Fitting a minibinder to a NodB homology domain protein

This site asks a binder to cover a greasy surface while accommodating the charged groups beside it. The target, a NodB homology domain-containing protein from Terriglobia, presents valines and methionines on a helix, aromatic rings on nearby loops, and several basic side chains that are costly to strip of water. The binder is a helical protein of 65 residues. Every structure and every change in binding here is computationally predicted, not measured.

Target sequence: MGSPLVHGRCRGRVIPSEPMRWTALLGSAMLGSVACMMYAVRGKSSQVFGPSVYRGDRRRPAIALTFDDGPSESTPQLLRALETSATRATFFQCGANIRRLPEVARAVRDAGHEIGNHSDTHPYFSFQSPAFICHEFQRAQNTIENMLHVTPTYCRAPYGIRWPGFRAMQRELGLTGAMWSVVGRDWRLPAEQIVRRVMAHAENGAIICLHDGRALQARPDISATVAAVEALVPALLTRGFRLETLTEMLCPTH

Starting binder: DEEVSDRLLARMRRIVDEGDGDDDADMEEMESLLVDIISRGASFSQIMKAIFYFLLFLYDRATDR

Co-folded model of the target and the binder:
């Protein structure tokens, strides 16, 4: 006759799955919260932890080449490649590296490149206090001002990791965050693949992230980056882009 | 033991940042490192950091960073 389940029992009705629906809704909310948190921390367009730019005006045919983690012993090779094409770029330098290689840092400035603030010791800022964040960028700012006699207006977080405390630090030091529209992966890819990756994302207002150092490492091998830049600069110019510093691209005077 | 977990975390950070060029091998290593840290009875702080770096790795792969 009826199964025991049929009684009102068991019955053509399915037992309500409220606990399963509720756990599914909570699971979805948790996944969404995690995704939002990862975006806040790492997303190139995120301004959750402070004002930040990742591209310029899409109506102007300008691209900014940017280089992180310098100065290093390898930076002079890159400077020669840029000088050959009369190209200006932006270098996000670490305070500790400037103190180790002050003449290389001055050579970057003297070549007419913009200097940005890349913290003092290139730490992971995840799980760090607001005071630690402020101290790191303040020390780098002081080093750049005292040794290079320029005042950065852009900062870039090591590893692209932003954290609570960045907004207060940026306000205190007068810094705008700068991410990128494309990262070249030049710590990993050979020069030809770096070029292909960057050229595939070349557009008006692009900010290209490359590296002339490896955190605080002495004598890093950046030969793939140098070879890529030697190919990239002529290719970008041939496509009609101007290669500008971040300030030139983001704050044009004309 | 705490030192071992810190070395495993440093390896996870390096994979997020530098990787060896094979995304499937990187994924396998990240999973293995996370399981290893949890299995050793690492501190709550160390486990939270391991999860954070694992989620960053997934985010980077999903967004083609």
């Amino acid at each position: 006759m009826g199964s025991p389940l049929v009684h009102g029992r068991c019955r053509g009705r399915v037992i309500p799955s409220e606990p399963m629906r509720w756990t599914a809704l909570l699971g979805s909310a948790m996944l969404g919260s995690v995704a939002c948190m990862m975006y806040a921390v790492r997303g190139k367009s995120s301004q959750v932890f402070g004002p930040s730019v990742y591209r310029g005006d899409r109506r102007r045919p300008a691209i900014a080449l940017t280089f992180d983690d310098g100065p290093s012993e390898s930076t002079p090779q890159l400077l020669r490649a840029l000088e050959t094409s009369a190209t200006r770029a932006t270098f996000f330098q670490c305070g500790a590296n400037i103190r180790r290689l002050p003449e290389v840092a001055r050579a970057v400035r003297d070549a007419g490149h913009e200097i940005g603030n890349h913290s003092d010791t290139h730490p992971y800022f995840s799980f760090q206090s607001p005071a630690f964040i402020c101290h790191e960028f303040q020390r780098a700012q002081n080093t750049i001002e005292n040794m290079l006699h320029v005042t950065p207006t852009y900062c870039r977080a090591p590893y692209g990791i932003r954290w609570p405390g960045f907004r207060a630090m940026q306000r205190e030091l007068g810094l705008t965050g700068a991410m990128w529209s494309v990262v070249g992966r030049d710590w990993r890819l050979p020069a030809e693949q770096i070029v292909r990756r960057v050229m595939a994302h070349a557009e008006n207002g692009a900010i290209i992230c490359l590296h002339d150092g490896r955190a605080l490492q002495a004598r890093p091998d950046i030969s793939a980056t140098v070879a890529a830049v030697e190919a990239l600069v002529p290719a970008l110019l041939t496509r009609g882009f101007r290669l500008e510093t971040l300030t030139e691209m983001l704050c044009p005077t004309h | 033991d705490e030192e071992v977990s810190d070395r495993l975390l440093a390896r996870m950070r390096r994979i997020v940042d530098e990787g060896d060029g094979d995304d499937d091998a990187d994924m396998e290593e990240m999973e293995s490192l996370l399981v290893d840290i949890i299995s050793r009875g690492a501190s709550f702080s160390q486990i939270m950091k391991a999860i954070f770096y694992f989620l960053l790795f997934l985010y980077d792969r999903a967004t083609d960073r």

Initially, binder helix 3 lays Phe52, Leu55, Leu56 and Tyr59 around target Met38, while its Asp60 pairs with target Arg42. Helix 1 meets the target loops bearing Tyr124, Tyr159 and Trp187. Each round modifies the best design so far, called the reference, and is compared with it.

Round 1 combines F52Y, Y59H, D60Q and R65W and is strongly disfavored by the calculation. No reliable binding mode emerges. Adding a hydroxyl to binder Phe52, which nestles among target Met38, Val41, Phe127 and Trp163, may be costly, but so may losing the Tyr59 packing or the Asp60 salt bridge.

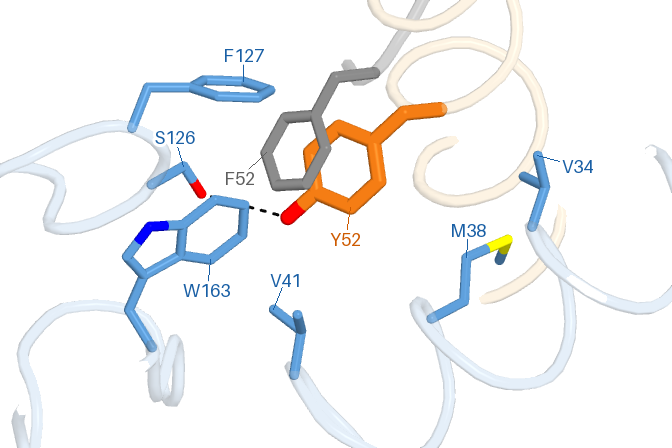
F52Y near target Met38, Phe127 and Trp163, with the old side chain gray, the new one orange and target residues blue. In every panel, a dashed line is a polar contact in that particular model; the text follows the consensus of the predictions, so the two can differ.

Round 2, with V16L, D17I and R65E, is expected to reduce affinity. Binder Ile17 still touches target Tyr124 and Tyr159 but loses the hydrogen bonds to Tyr124 and Trp187, so a bulky, branched residue may fit poorly here. Binder Leu16 finds no lasting partner, and Glu65 rests against target Lys44.

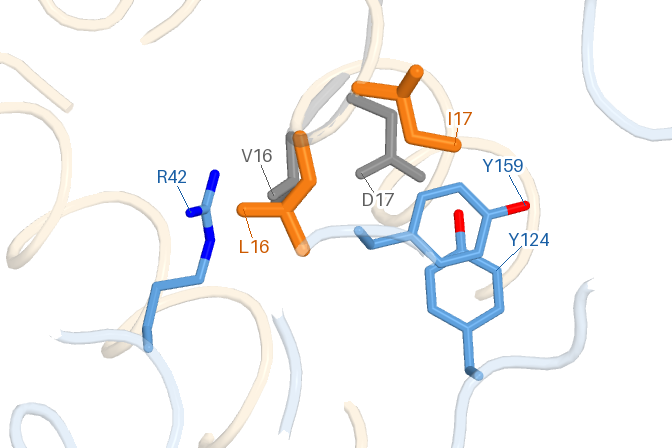
D17I and V16L with target Arg42, Tyr124 and Tyr159.

In round 3, V16Q, Y59M, D60Q and D64Y are predicted to be severely damaging. The binder cannot be placed with confidence. As in round 1, it gives up both the Tyr59 ring, which lies along target Met38, Tyr39, Arg42 and Gly43, and the charge of its own Asp60.

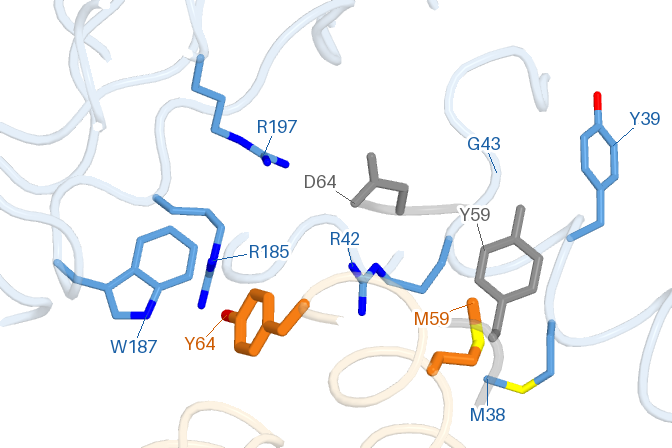
Y59M and D64Y with target Met38, Tyr39, Arg42 and Arg197.

Round 4 tries V16Y, G21D and Y59M, which the calculation heavily disfavors. The pose is again uncertain, although binder Asp60 is intact. Replacement of Tyr59 is common to the three unresolved complexes so far, suggesting that this ring anchors the binder, though it has not been changed alone.

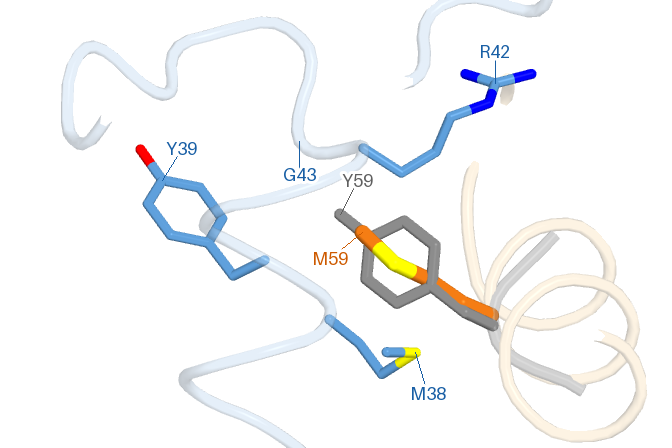
Y59M beside target Met38, Tyr39, Arg42 and Gly43.

Round 5 makes the single substitution D17A, which is expected to enhance affinity and gives a new reference. Alanine keeps the contact with target Tyr124 and Tyr159 without the aspartate's hydrogen bonds. Meanwhile, binder Arg13 gains a backbone hydrogen bond to target Tyr124, and binder Tyr53 reaches target Phe127. A small neutral residue probably costs less to bury between these rings than a carboxylate does.

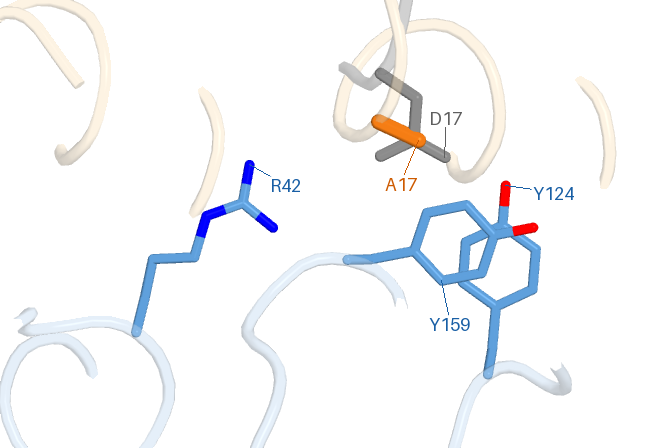
D17A beside target Tyr124 and Tyr159.

Round 6 tests R65E alone, and it is predicted to be tolerated without benefit, so the reference stands. Binder Arg65 sits close to the like charge of target Arg42, but also leans on it and makes a backbone hydrogen bond to target Arg197. Glutamate holds no persistent contact, so relief from repulsion may simply offset the lost interactions.

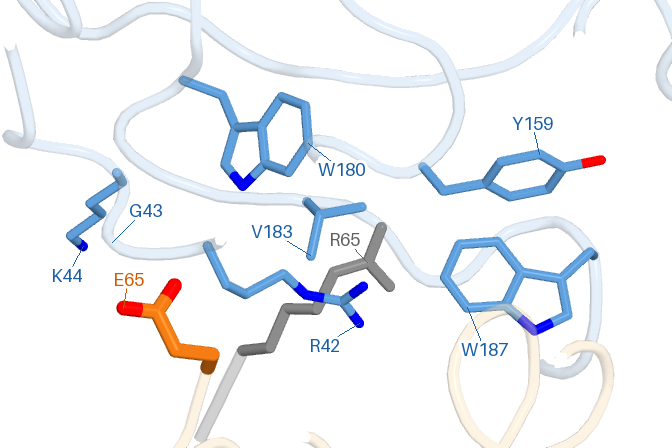
R65E near target Arg42, Gly43 and Lys44.

Round 7 brings together A17S, M27L and R65E, is favored by the calculation, and becomes the reference. Binder Ser17 restores a hydrogen bond to target Tyr124 while staying small and neutral. Binder Glu65 now touches target Lys44, and Leu27 in binder helix 2 stays off the interface. The serine is an appealing explanation, since R65E alone made little difference, but its contribution is not isolated.

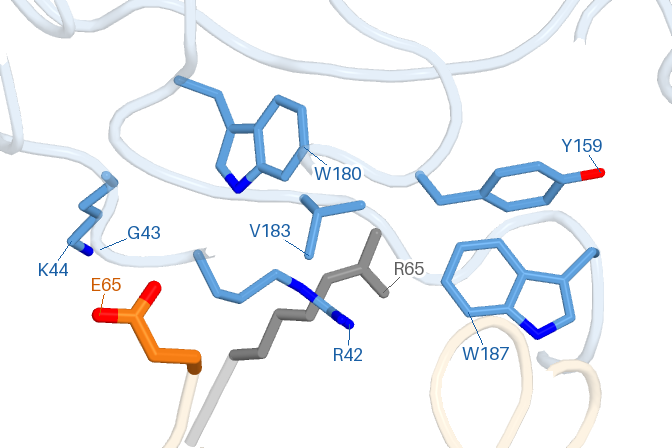
R65E near target Arg42, Lys44 and Trp187.

In round 8, V35A, I47V, K49E and D60L leave predicted affinity about the same and are not kept. Binder positions 35 and 47 make no regular target contact, and Glu49 meets target Phe127 as lysine did. Binder Leu60 lies against target Arg42 without the former salt bridge, which suggests that this ion pair is dispensable.

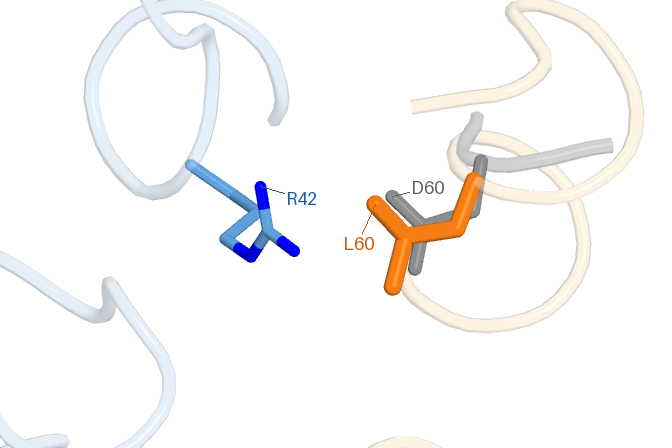
D60L beside target Arg42.

Round 9 introduces D20P, K49R and E65R and is expected to reduce affinity sharply. Proline removes the salt bridge from binder Asp20 to target Arg185, while binder Arg65 returns positive charge to the vicinity of target Arg42, despite hydrogen bonding to its backbone. Binder Arg49 still contacts target Phe127. Shedding two acids opposite a basic surface is a plausible cause.

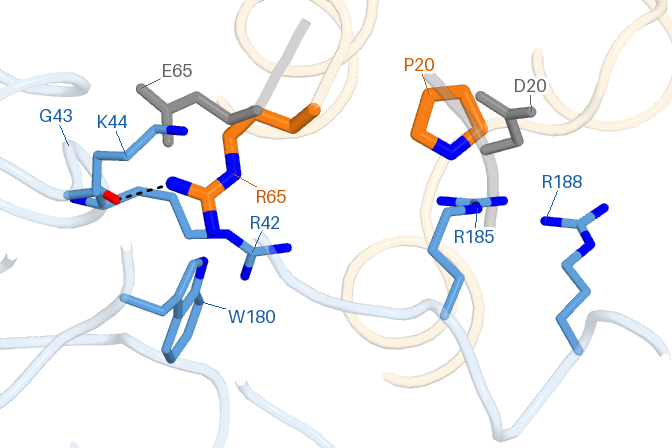
E65R and D20P with target Arg42, Lys44, Arg185 and Arg188.

Round 10, comprising D23T, F52W, L56F and E65K, is predicted to be very damaging. There is no trustworthy model of the complex. In the reference, binder Phe52 and Leu56 both sit against target Met38, so enlarging them may overcrowd the interface, although the two loop substitutions could also contribute.

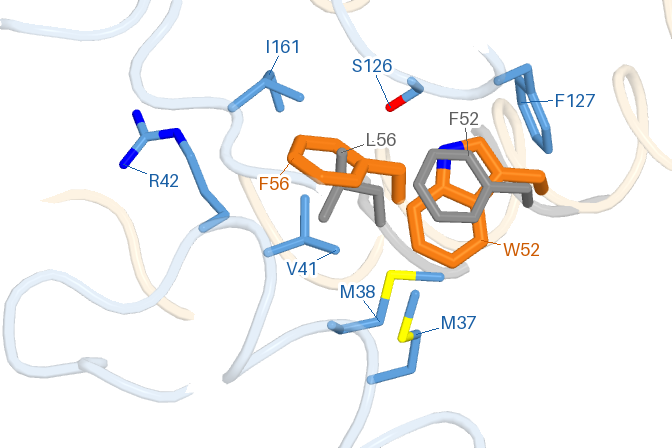
F52W and L56F among target Met38, Val41, Phe127 and Ile161.

Round 11 makes V16E, D20P, L55G and L56I and is disfavored by the calculation. Binder Glu16 gains a salt bridge to target Arg42, and Ile56 retains the leucine's partners. However, the ion pair with target Arg185 disappears again, and binder Gly55 loses contact with target Val34. These losses, along with glycine's poor helix propensity, may outweigh the gain.

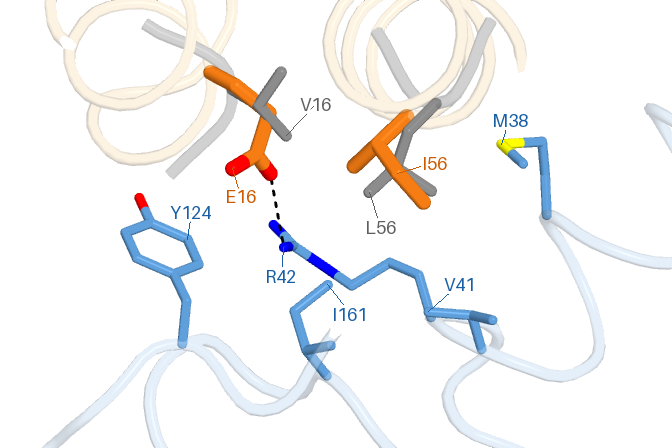
L56I and V16E with target Met38, Val41, Arg42 and Ile161.

Round 12 changes only Y53H, and a large drop in affinity is predicted. Binder Tyr53 hydrogen bonds to target Ser126 and rests on Phe127 in the same loop, whereas histidine sustains neither interaction. The shorter side chain probably cannot span the gap that the phenol bridges.

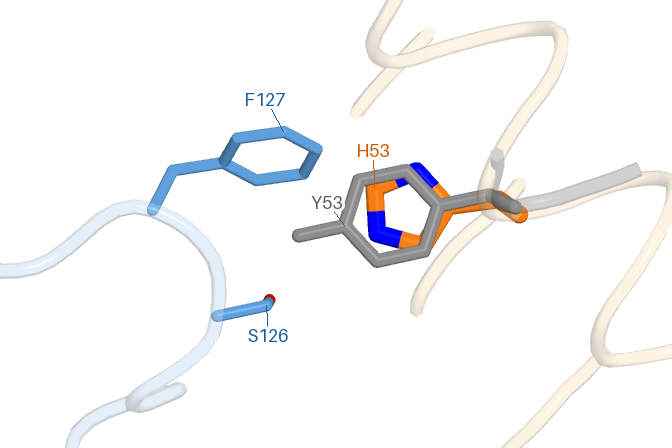
Y53H beside target Ser126 and Phe127.

In round 13, R13E, K49Q and E65Q are predicted to be damaging. Binder positions 13 and 49 keep their respective contacts with target Tyr124 and Phe127, so these offer little explanation. Binder Gln65 only grazes target Arg42 and Lys44, and the missing negative charge may matter there.

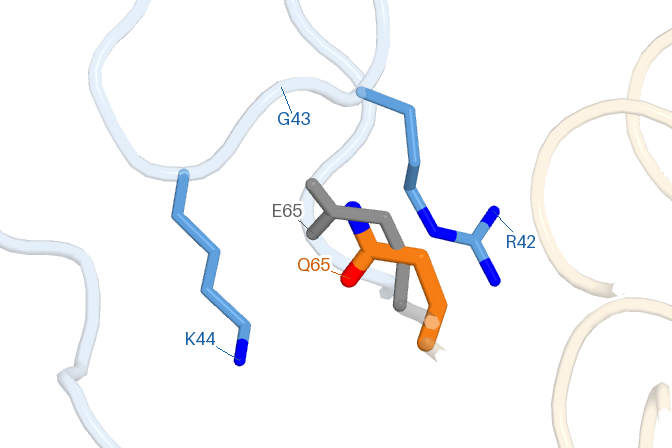
E65Q near target Arg42, Gly43 and Lys44.

Round 14 combines M48A, L55F, D60L and D64G, is predicted to be advantageous, and supplies the new reference. Binder Phe55 covers target Val34 and Met38, where leucine reached only Val34. Binder Leu60 lies along target Arg42, whose salt bridge passes to binder Glu65. Binder positions 48 and 64 have no stable target contact before or after. Broader packing and the relocated ion pair may both help, but the four substitutions share the credit.

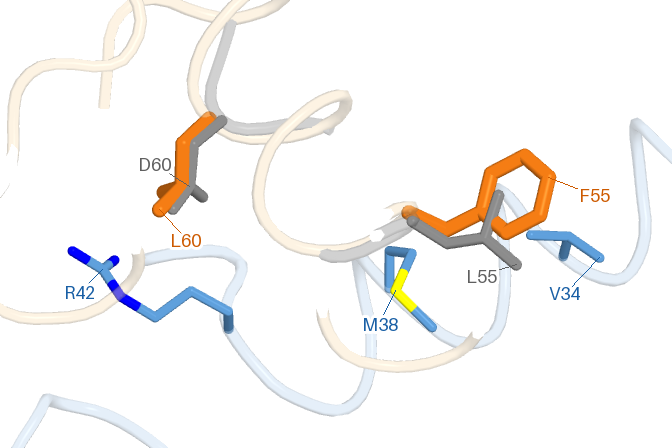
L55F and D60L with target Val34, Met38 and Arg42.

Round 15 tests D23P alone, which the calculation strongly disfavors. Binder Asp23 merely brushes target Arg188, yet with proline the binder adopts a different pose, bringing this position against target Tyr159. Proline may restrict the loop's backbone, or the lost charge may matter more than its sparse contact suggests.

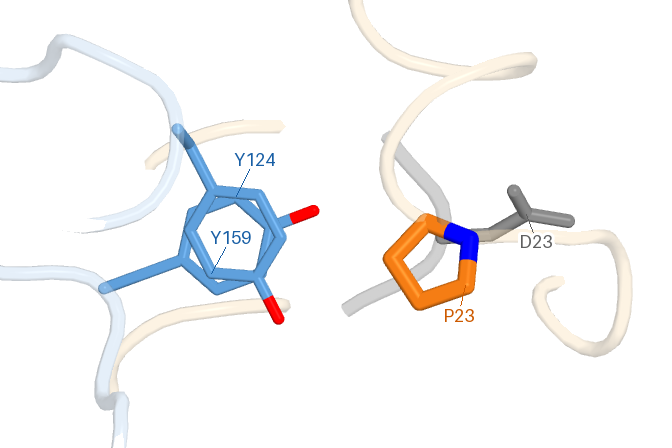
D23P near target Tyr124 and Tyr159, with the old binder superimposed on the new pose.

The best design is that of round 14, predicted to bind far better than the start. It carries D17S, M27L, M48A, L55F, D60L, D64G and R65E.

Final binder: DEEVSDRLLARMRRIVSEGDGDDDADLEEMESLLVDIISRGASFSQIAKAIFYFFLFLYLRATGE

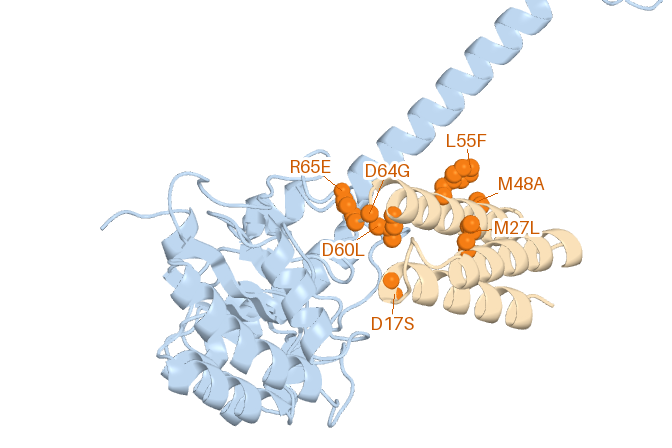
The final complex, with the target pale blue, the binder pale orange and side chains that differ from the start as orange spheres.

Against this target, the predictions favor a hydrophobic face on binder helix 3, with Phe52, Phe55, Leu56 and Tyr59 gathered around target Met38. Binder Tyr53 ties this face to target Ser126 and Phe127, and its value is supported by a single substitution. On helix 1, position 17 does best with a small neutral residue, alanine or serine, against target Tyr124 and Tyr159. Acids appear to suit the rim, with binder Asp20 facing target Arg185 and binder Glu65 facing target Arg42 and Lys44, while binder position 60 can be leucine.

The predictions argue directly against histidine at binder position 53 and proline at 23. More tentatively, because the substitutions came in groups, they discourage replacing Tyr59, enlarging positions 52 and 56 together, putting glycine at 55, or stripping acids from the loops that face the target's basic residues.